Student: What is the target, and where does the binder sit on it?

Tutor: It is a DinB family protein from Peribacillus. A 67-residue minibinder covers a site made of helices, a stretch of strand and glycine-containing loops. All structures and outcomes here are computational predictions, untested by experiment.

Student: The target sequence is: MDSIFKQLQFVRGNTINSVKGLDQNTVGYQPEGFNNHIHWNYGHILTSTEMLLFKLAGKEYKYENQFPFFSGGTKPSGWEGTVATVEELTVALQEQEQRIIDTFKDSLDQSLANPIQLGGRLPLESVRDALTFCIYHEGLHQGTISSLKKVAVVQTV

The starting binder, our first lead, is: MIKLSSSNSDESKAIKKALVKKYSDKFDLPEKSEKELLKIVLKMKNPTLEELYEIIFRYIFDGYPPQ

The predicted pose of the binder on its target:
Amino acid sequence: MDSIFKQLQFVRGNTINSVKGLDQNTVGYQPEGFNNHIHWNYGHILTSTEMLLFKLAGKEYKYENQFPFFSGGTKPSGWEGTVATVEELTVALQEQEQRIIDTFKDSLDQSLANPIQLGGRLPLESVRDALTFCIYHEGLHQGTISSLKKVAVVQTV
Amino acid sequence: MIKLSSSNSDESKAIKKALVKKYSDKFDLPEKSEKELLKIVLKMKNPTLEELYEIIFRYIFDGYPPQ
């Protein structure tokens, strides 16, 4: 198995562990100065990875019913409808991890059907390029989750 | 560094609209998000193409509108 999938497994495990044992008040707490909360960041990892990897690769993608809650430009204050719980998102993140491996293990160097240049500077042209960025991006949102957890601890103590 | 002309020129607005539409379609932005992003981009004064791409990227992937 290519080492990038081991890195994905490591990062995704850390994402799932980052929310273990957190209650509803903690995951839904939006501190001053933040645009969202833990629940949003957790779901954003799912929906953004789905778009960046499966949609750009021209593959079937899942979780479209959650895009209005977690895609770019969304925020918790605008949520209307059936938002996936943290528990449901954990199941979805585990499913997505396995589906990424099963779908791309022999095609990492395949060209994306829908290549893009992120930020005007970063070409995403292959599946490998997209997956590499997804791992970085998931780590970015893990850092946001970590910061939100620290602020929530201060508020509850 | 490629700069757009003034923010109120028809050419500048057309470029901004096209970029927002391109990325909105690629990432299935909700209609409210696409409209909000367009408002942000149209308010930028004399942005470079790099600045436009950066704002669009932050909006889609960083989880807040730029200040």

What does L29S/E54Q do to it?

Tutor: It is predicted to be deleterious. Binder loop residue L29 rests against target G72, while E54 in helix 3 only grazes target G119. The variant has no reliable pose, and either substitution could be responsible.

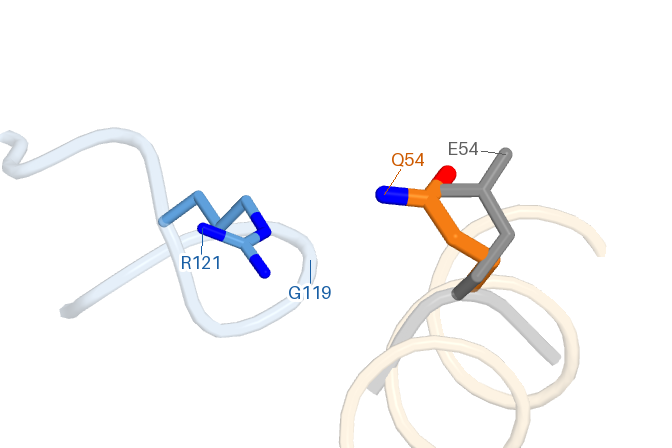
E54Q beside target G119 and R121, with the old side chain gray, the new one orange and target residues blue. In every panel, a dashed line is a polar contact in that particular model; the text goes by what most predictions agree on, which may be fewer bonds.

Student: What about S6D?

Tutor: It is predicted to be neutral, so the current lead stays. Neither side chain at this loop position makes a lasting contact with the target.

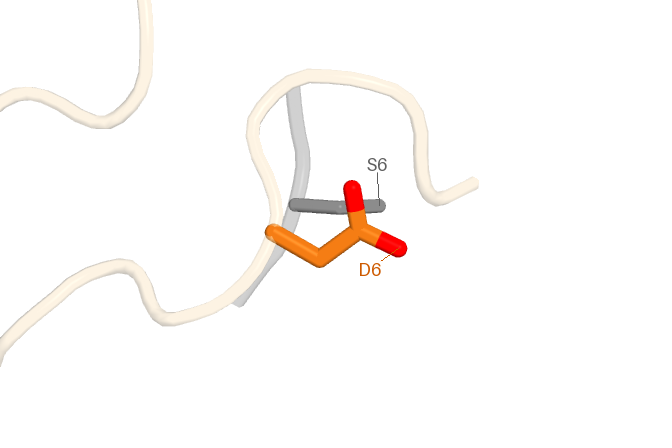
S6D, with no target residue near enough to draw.

Student: And D28N?

Tutor: This is a far better predicted binder and becomes the current lead. Binder loop residue D28 lies against target M51, forms a salt bridge with K55 and hydrogen-bonds to Y61. Asparagine keeps those partners, trades the salt bridge for a hydrogen bond and adds another to target E64, although binder S33 loses its bond to target G72. The amide probably helps by donating a hydrogen bond to a glutamate that aspartate would repel.

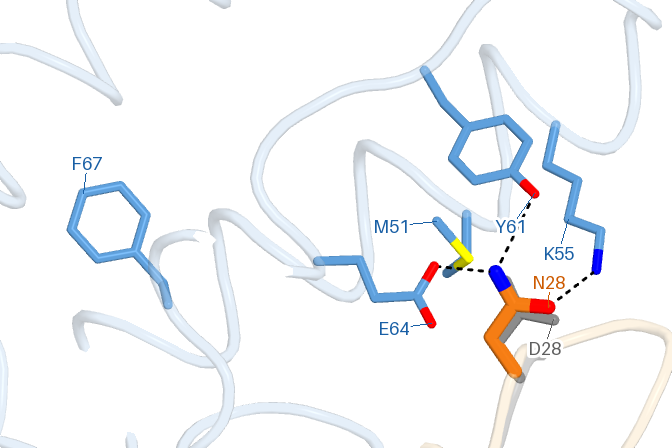
D28N among target M51, K55, Y61 and E64.

Student: How does E50V/F57P fare?

Tutor: It is predicted to be strongly deleterious. In binder helix 3, E50 merely brushes target G119, but F57 presses against L118, G119 and F133. The variant cannot be placed confidently. Proline removes the ring and may disrupt the helix, though its effect is not isolated.

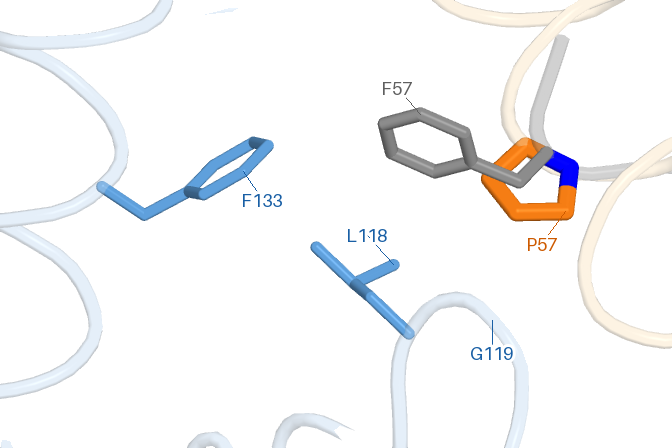
F57P near target L118, G119 and F133.

Student: What happens with N28G?

Tutor: It gives a poorer predicted binder. Glycine only skims target K55 and E64, losing the hydrogen bonds to them and to Y61, along with the M51 contact. That supports a role for the amide itself.

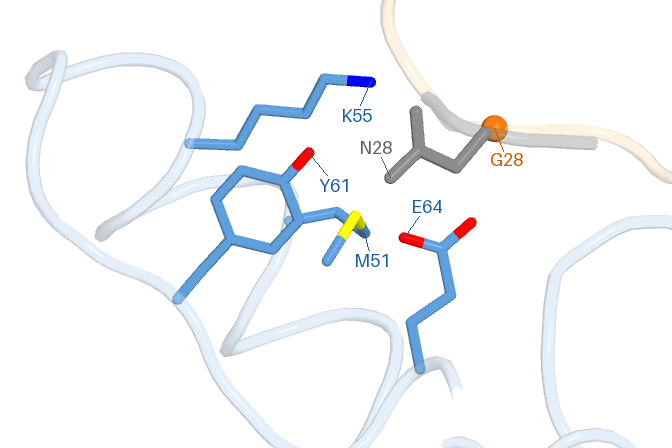
N28G with target M51, K55, Y61 and E64.

Student: And F61Y in the binder?

Tutor: The prediction is strongly deleterious. F61, in helix 3, nestles against target S48, L52 and H137, and its backbone hydrogen-bonds to H44, H137 and H141. Tyrosine retains the packing but only the H141 bond. The extra hydroxyl may fit poorly and displace the backbone from the histidines.

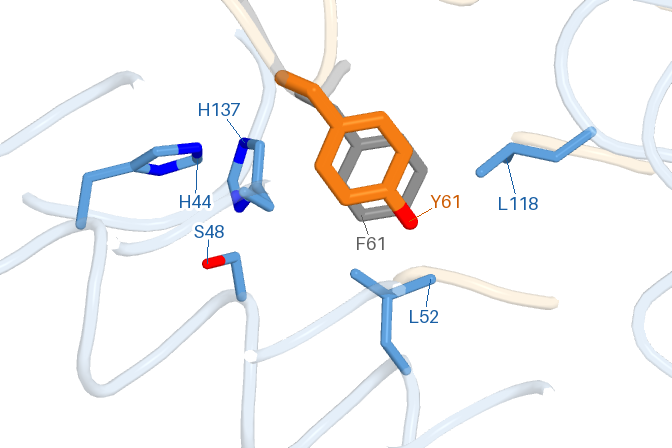
F61Y beside target H44, S48, L52 and H137.

Student: What comes of K26V/I60Q?

Tutor: A far poorer predicted binder. K26, in binder helix 1, touches target L56 and I116 and bonds to the P115 backbone. Valine keeps I116 and a backbone bond to target K55, but loses L56 and P115, and binder F27 also leaves L56. Binder position 60 makes only glancing contacts either way. Lost reach at 26 is a plausible but unproven cause.

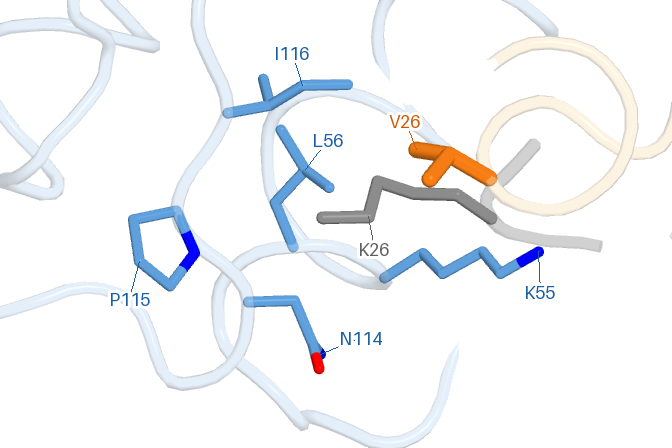
K26V near target K55, L56, P115 and I116.

Student: How about Y59S/Q67L?

Tutor: This pair is predicted to be deleterious. Y59, in binder helix 3, covers target G73 and bonds to its backbone, whereas serine hardly reaches it. The binder's terminal L67 picks up G73, but its E36 loses a salt bridge to target K75. The new contacts apparently do not compensate.

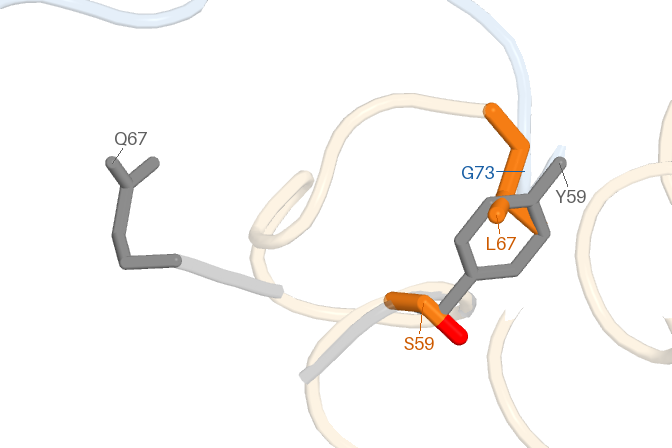
Y59S/Q67L near target G73, with the old binder overlaid on the new pose.

Student: What does L29F/Y53M do?

Tutor: It is predicted to be strongly deleterious. Local contacts do not explain this: F29 adds target G73 to G72, and M53, in helix 3, stays on target G119 and G120. Elsewhere, despite some gains, binder K26 and F27 lose target L56, and F61 loses its bond to target H137, suggesting a shifted fit.

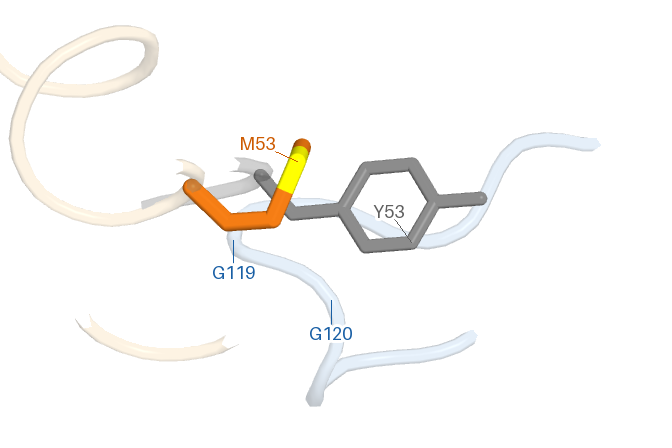
Y53M beside target G119 and G120.

Student: And E36D/F61I?

Tutor: That variant is a poorer predicted binder. The shorter aspartate in helix 2 loses the salt bridge to target K75. Isoleucine keeps target L52 and H137 and gains F133, but gives up S48 and the backbone bond to H141. Either substitution could carry the cost.

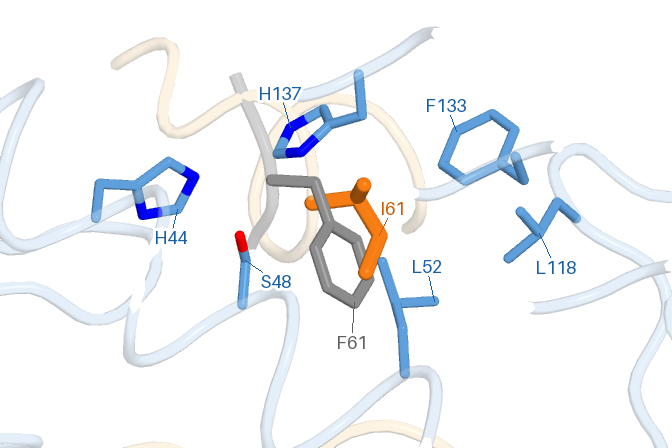
F61I among target H44, S48, L52, F133 and H137.

Student: What is the effect of S33H?

Tutor: It is predicted to be deleterious. Both residues at this helix 2 position touch target G73 and bond to its backbone, so the cause is unclear. Binder F61 loses its bond to target H137, which may outweigh the backbone bonds gained elsewhere.

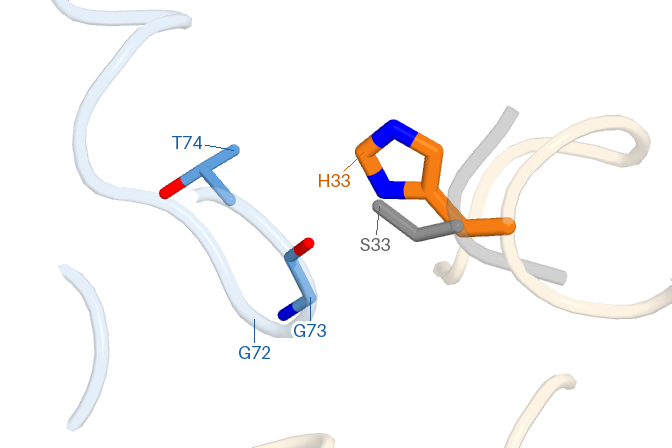
S33H beside target G72, G73 and T74.

Student: And F27E?

Tutor: It yields a far poorer predicted binder. F27, in helix 1, sits on a hydrophobic patch of target L52, L56 and I116. With glutamate no dependable pose emerges, probably because burying a charge there is costly.

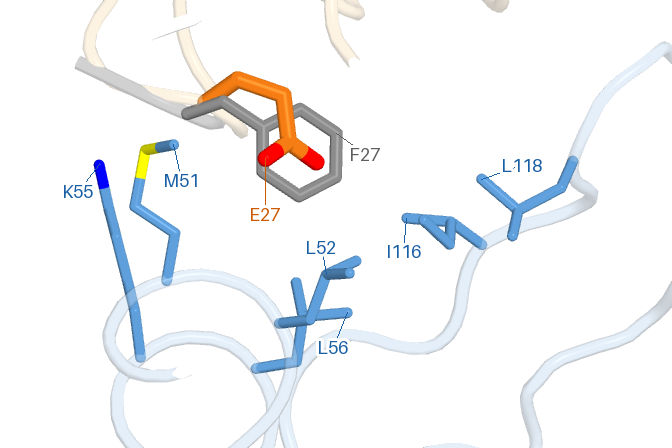
F27E facing target L52, L56 and I116.

Student: How does D25I/F57W compare?

Tutor: It is predicted to be neutral and is not kept. Binder position 25 bonds to target K55 through its backbone, which isoleucine preserves. Tryptophan loses target G119 but still covers L118 and F133, so a larger ring seems tolerated.

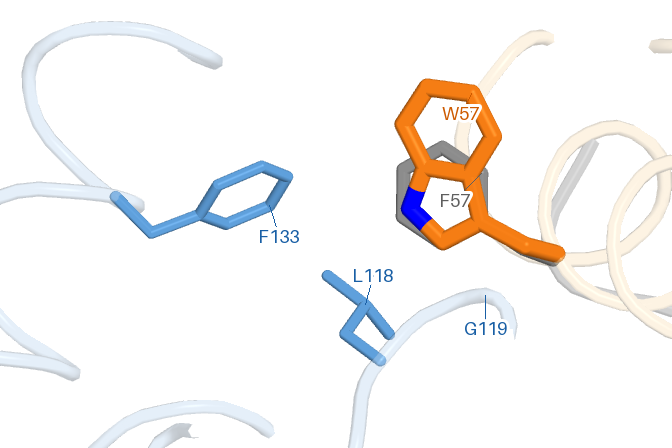
F57W against target L118, G119 and F133.

Student: What about Y53E/F57Y?

Tutor: It is predicted to be beneficial and becomes the current lead. E53 still lies on target G119 and G120, and Y57 on target L118, G119 and F133. These unchanged partners do not explain the gain, and neither substitution can take sole credit.

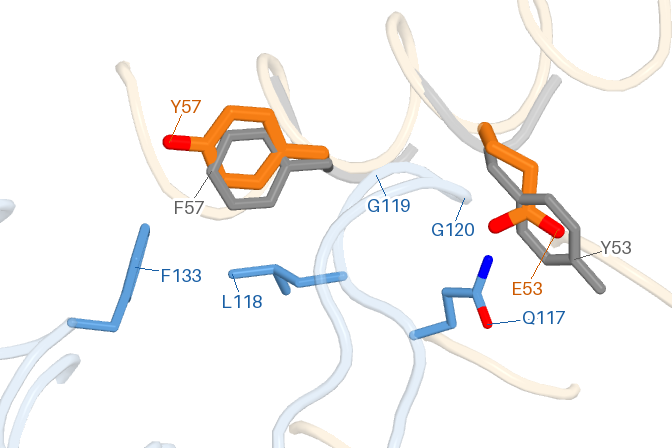
Y53E/F57Y with target L118, G119, G120 and F133.

Student: And L29F/F61M?

Tutor: This is a poorer predicted binder. F29 makes fuller contact with target G72. M61 keeps all three histidine bonds while exchanging target S48 for L118. Binder K26 and F27 lose target L56, as in the earlier variant containing L29F, so a bulky residue at 29 may unsettle its neighbours.

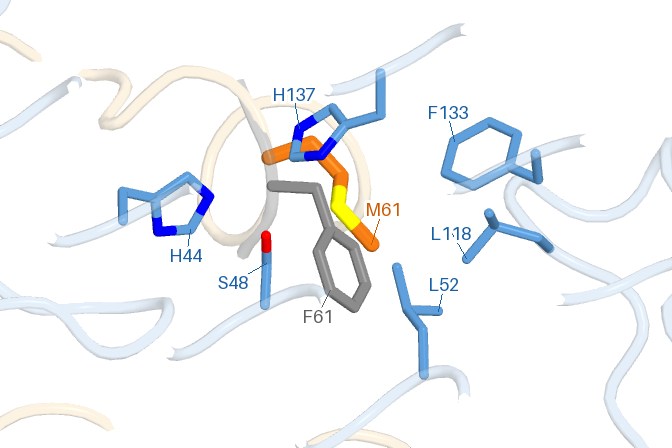
F61M among target H44, S48, L52, L118 and H137.

Student: What happens with F27Y/P30Y?

Tutor: It is predicted to be strongly deleterious. Y27 keeps target I116 but leaves L52 and L56 for M51. Binder loop position 30 moves from target S71 and T74 to P68, and binder K26 loses its bond to target K55 and its contact with L56. A hydroxyl on the hydrophobic patch could be to blame, as could losing proline's rigidity.

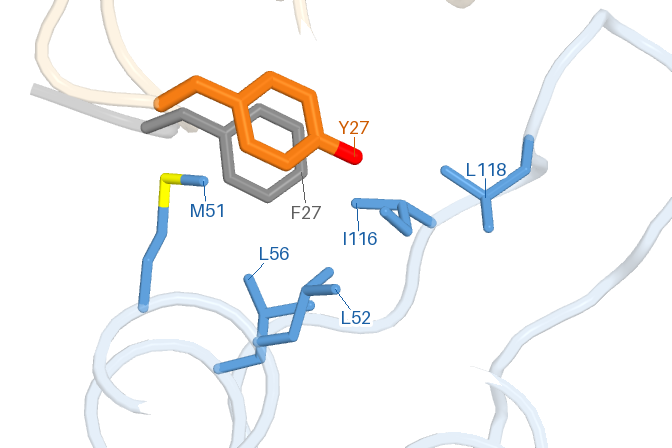
F27Y near target M51, L52, L56 and I116.

Student: How about K26I?

Tutor: The prediction is deleterious. Isoleucine preserves the backbone bond to target K55 but loses L56 and I116, and binder N28 loses its bond to target E64. Lysine's long, flexible chain seems to suit this surface better than branched isoleucine or valine.

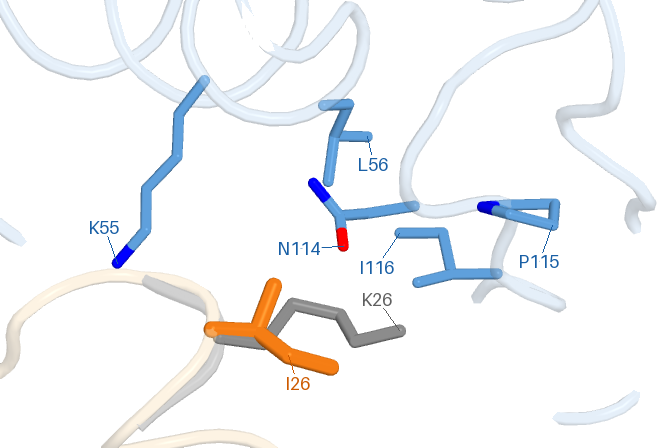
K26I beside target K55, L56 and I116.

Student: And L29V/Y59F?

Tutor: It is a better predicted binder and becomes the current lead. Valine settles against target G72, which leucine was only grazing. F59 stays on target G73 without tyrosine's hydrogen bond, suggesting that the hydroxyl is dispensable. Their separate contributions are unknown.

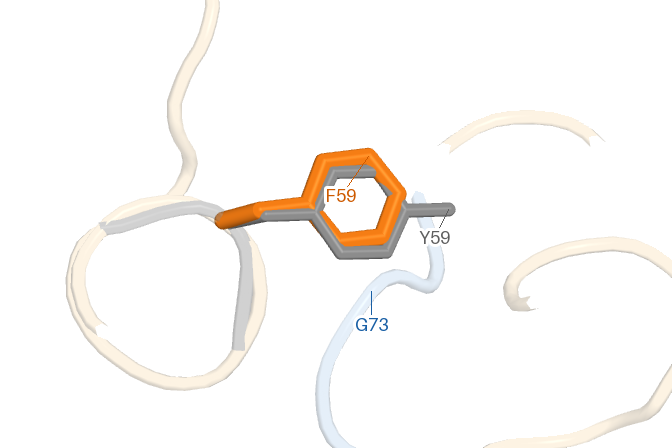
Y59F beside target G73.

Student: What does F27K/I60Y do?

Tutor: It is predicted to be strongly deleterious. F27 covers target L52, L56 and I116, I60 only brushes target H44, G72 and G73, and the variant has no trustworthy pose. A charge on the hydrophobic patch is a likely cause, as with F27E, though I60Y may contribute.

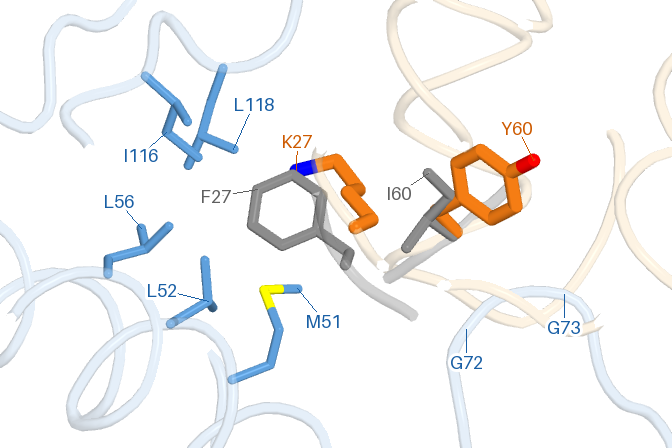
F27K/I60Y with target L52, L56, G72, G73 and I116.

Student: Which design is best overall?

Tutor: The one carrying D28N/L29V/Y53E/F57Y/Y59F, a far better predicted binder than the start, with a confidently modelled interface. Its sequence is: MIKLSSSNSDESKAIKKALVKKYSDKFNVPEKSEKELLKIVLKMKNPTLEELEEIIYRFIFDGYPPQ

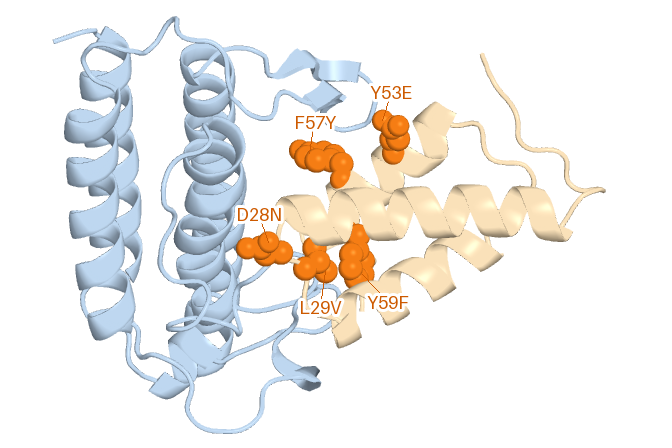
The final complex, with the target pale blue, the binder pale orange and side chains that differ from the start as orange spheres.

Student: So what does this target want from a binder?

Tutor: The predictions favor phenylalanine at binder position 27, on target L52, L56 and I116, with a long lysine beside it at 26. They favor asparagine at 28, bonding to target K55, Y61 and E64, which is the clearest gain from a single substitution. At binder position 61 they prefer phenylalanine, with its backbone bonded to target H44, H137 and H141.

Around these, they favor aromatic rings at 57, over target L118 and F133, and at 59, over target G73, plus serine rather than histidine at 33. The best design also has valine at 29 and glutamates at 36, 53 and 54, with E36 and E54 forming salt bridges to target K75 and R121, though the evidence for those four comes only from paired substitutions.

The predictions argue against a charge at 27, a short branched side chain at 26, aspartate or glycine at 28, and tyrosine at 61. Less directly, they discourage proline at 57, phenylalanine at 29 and changes that draw helix 1 away from target L56.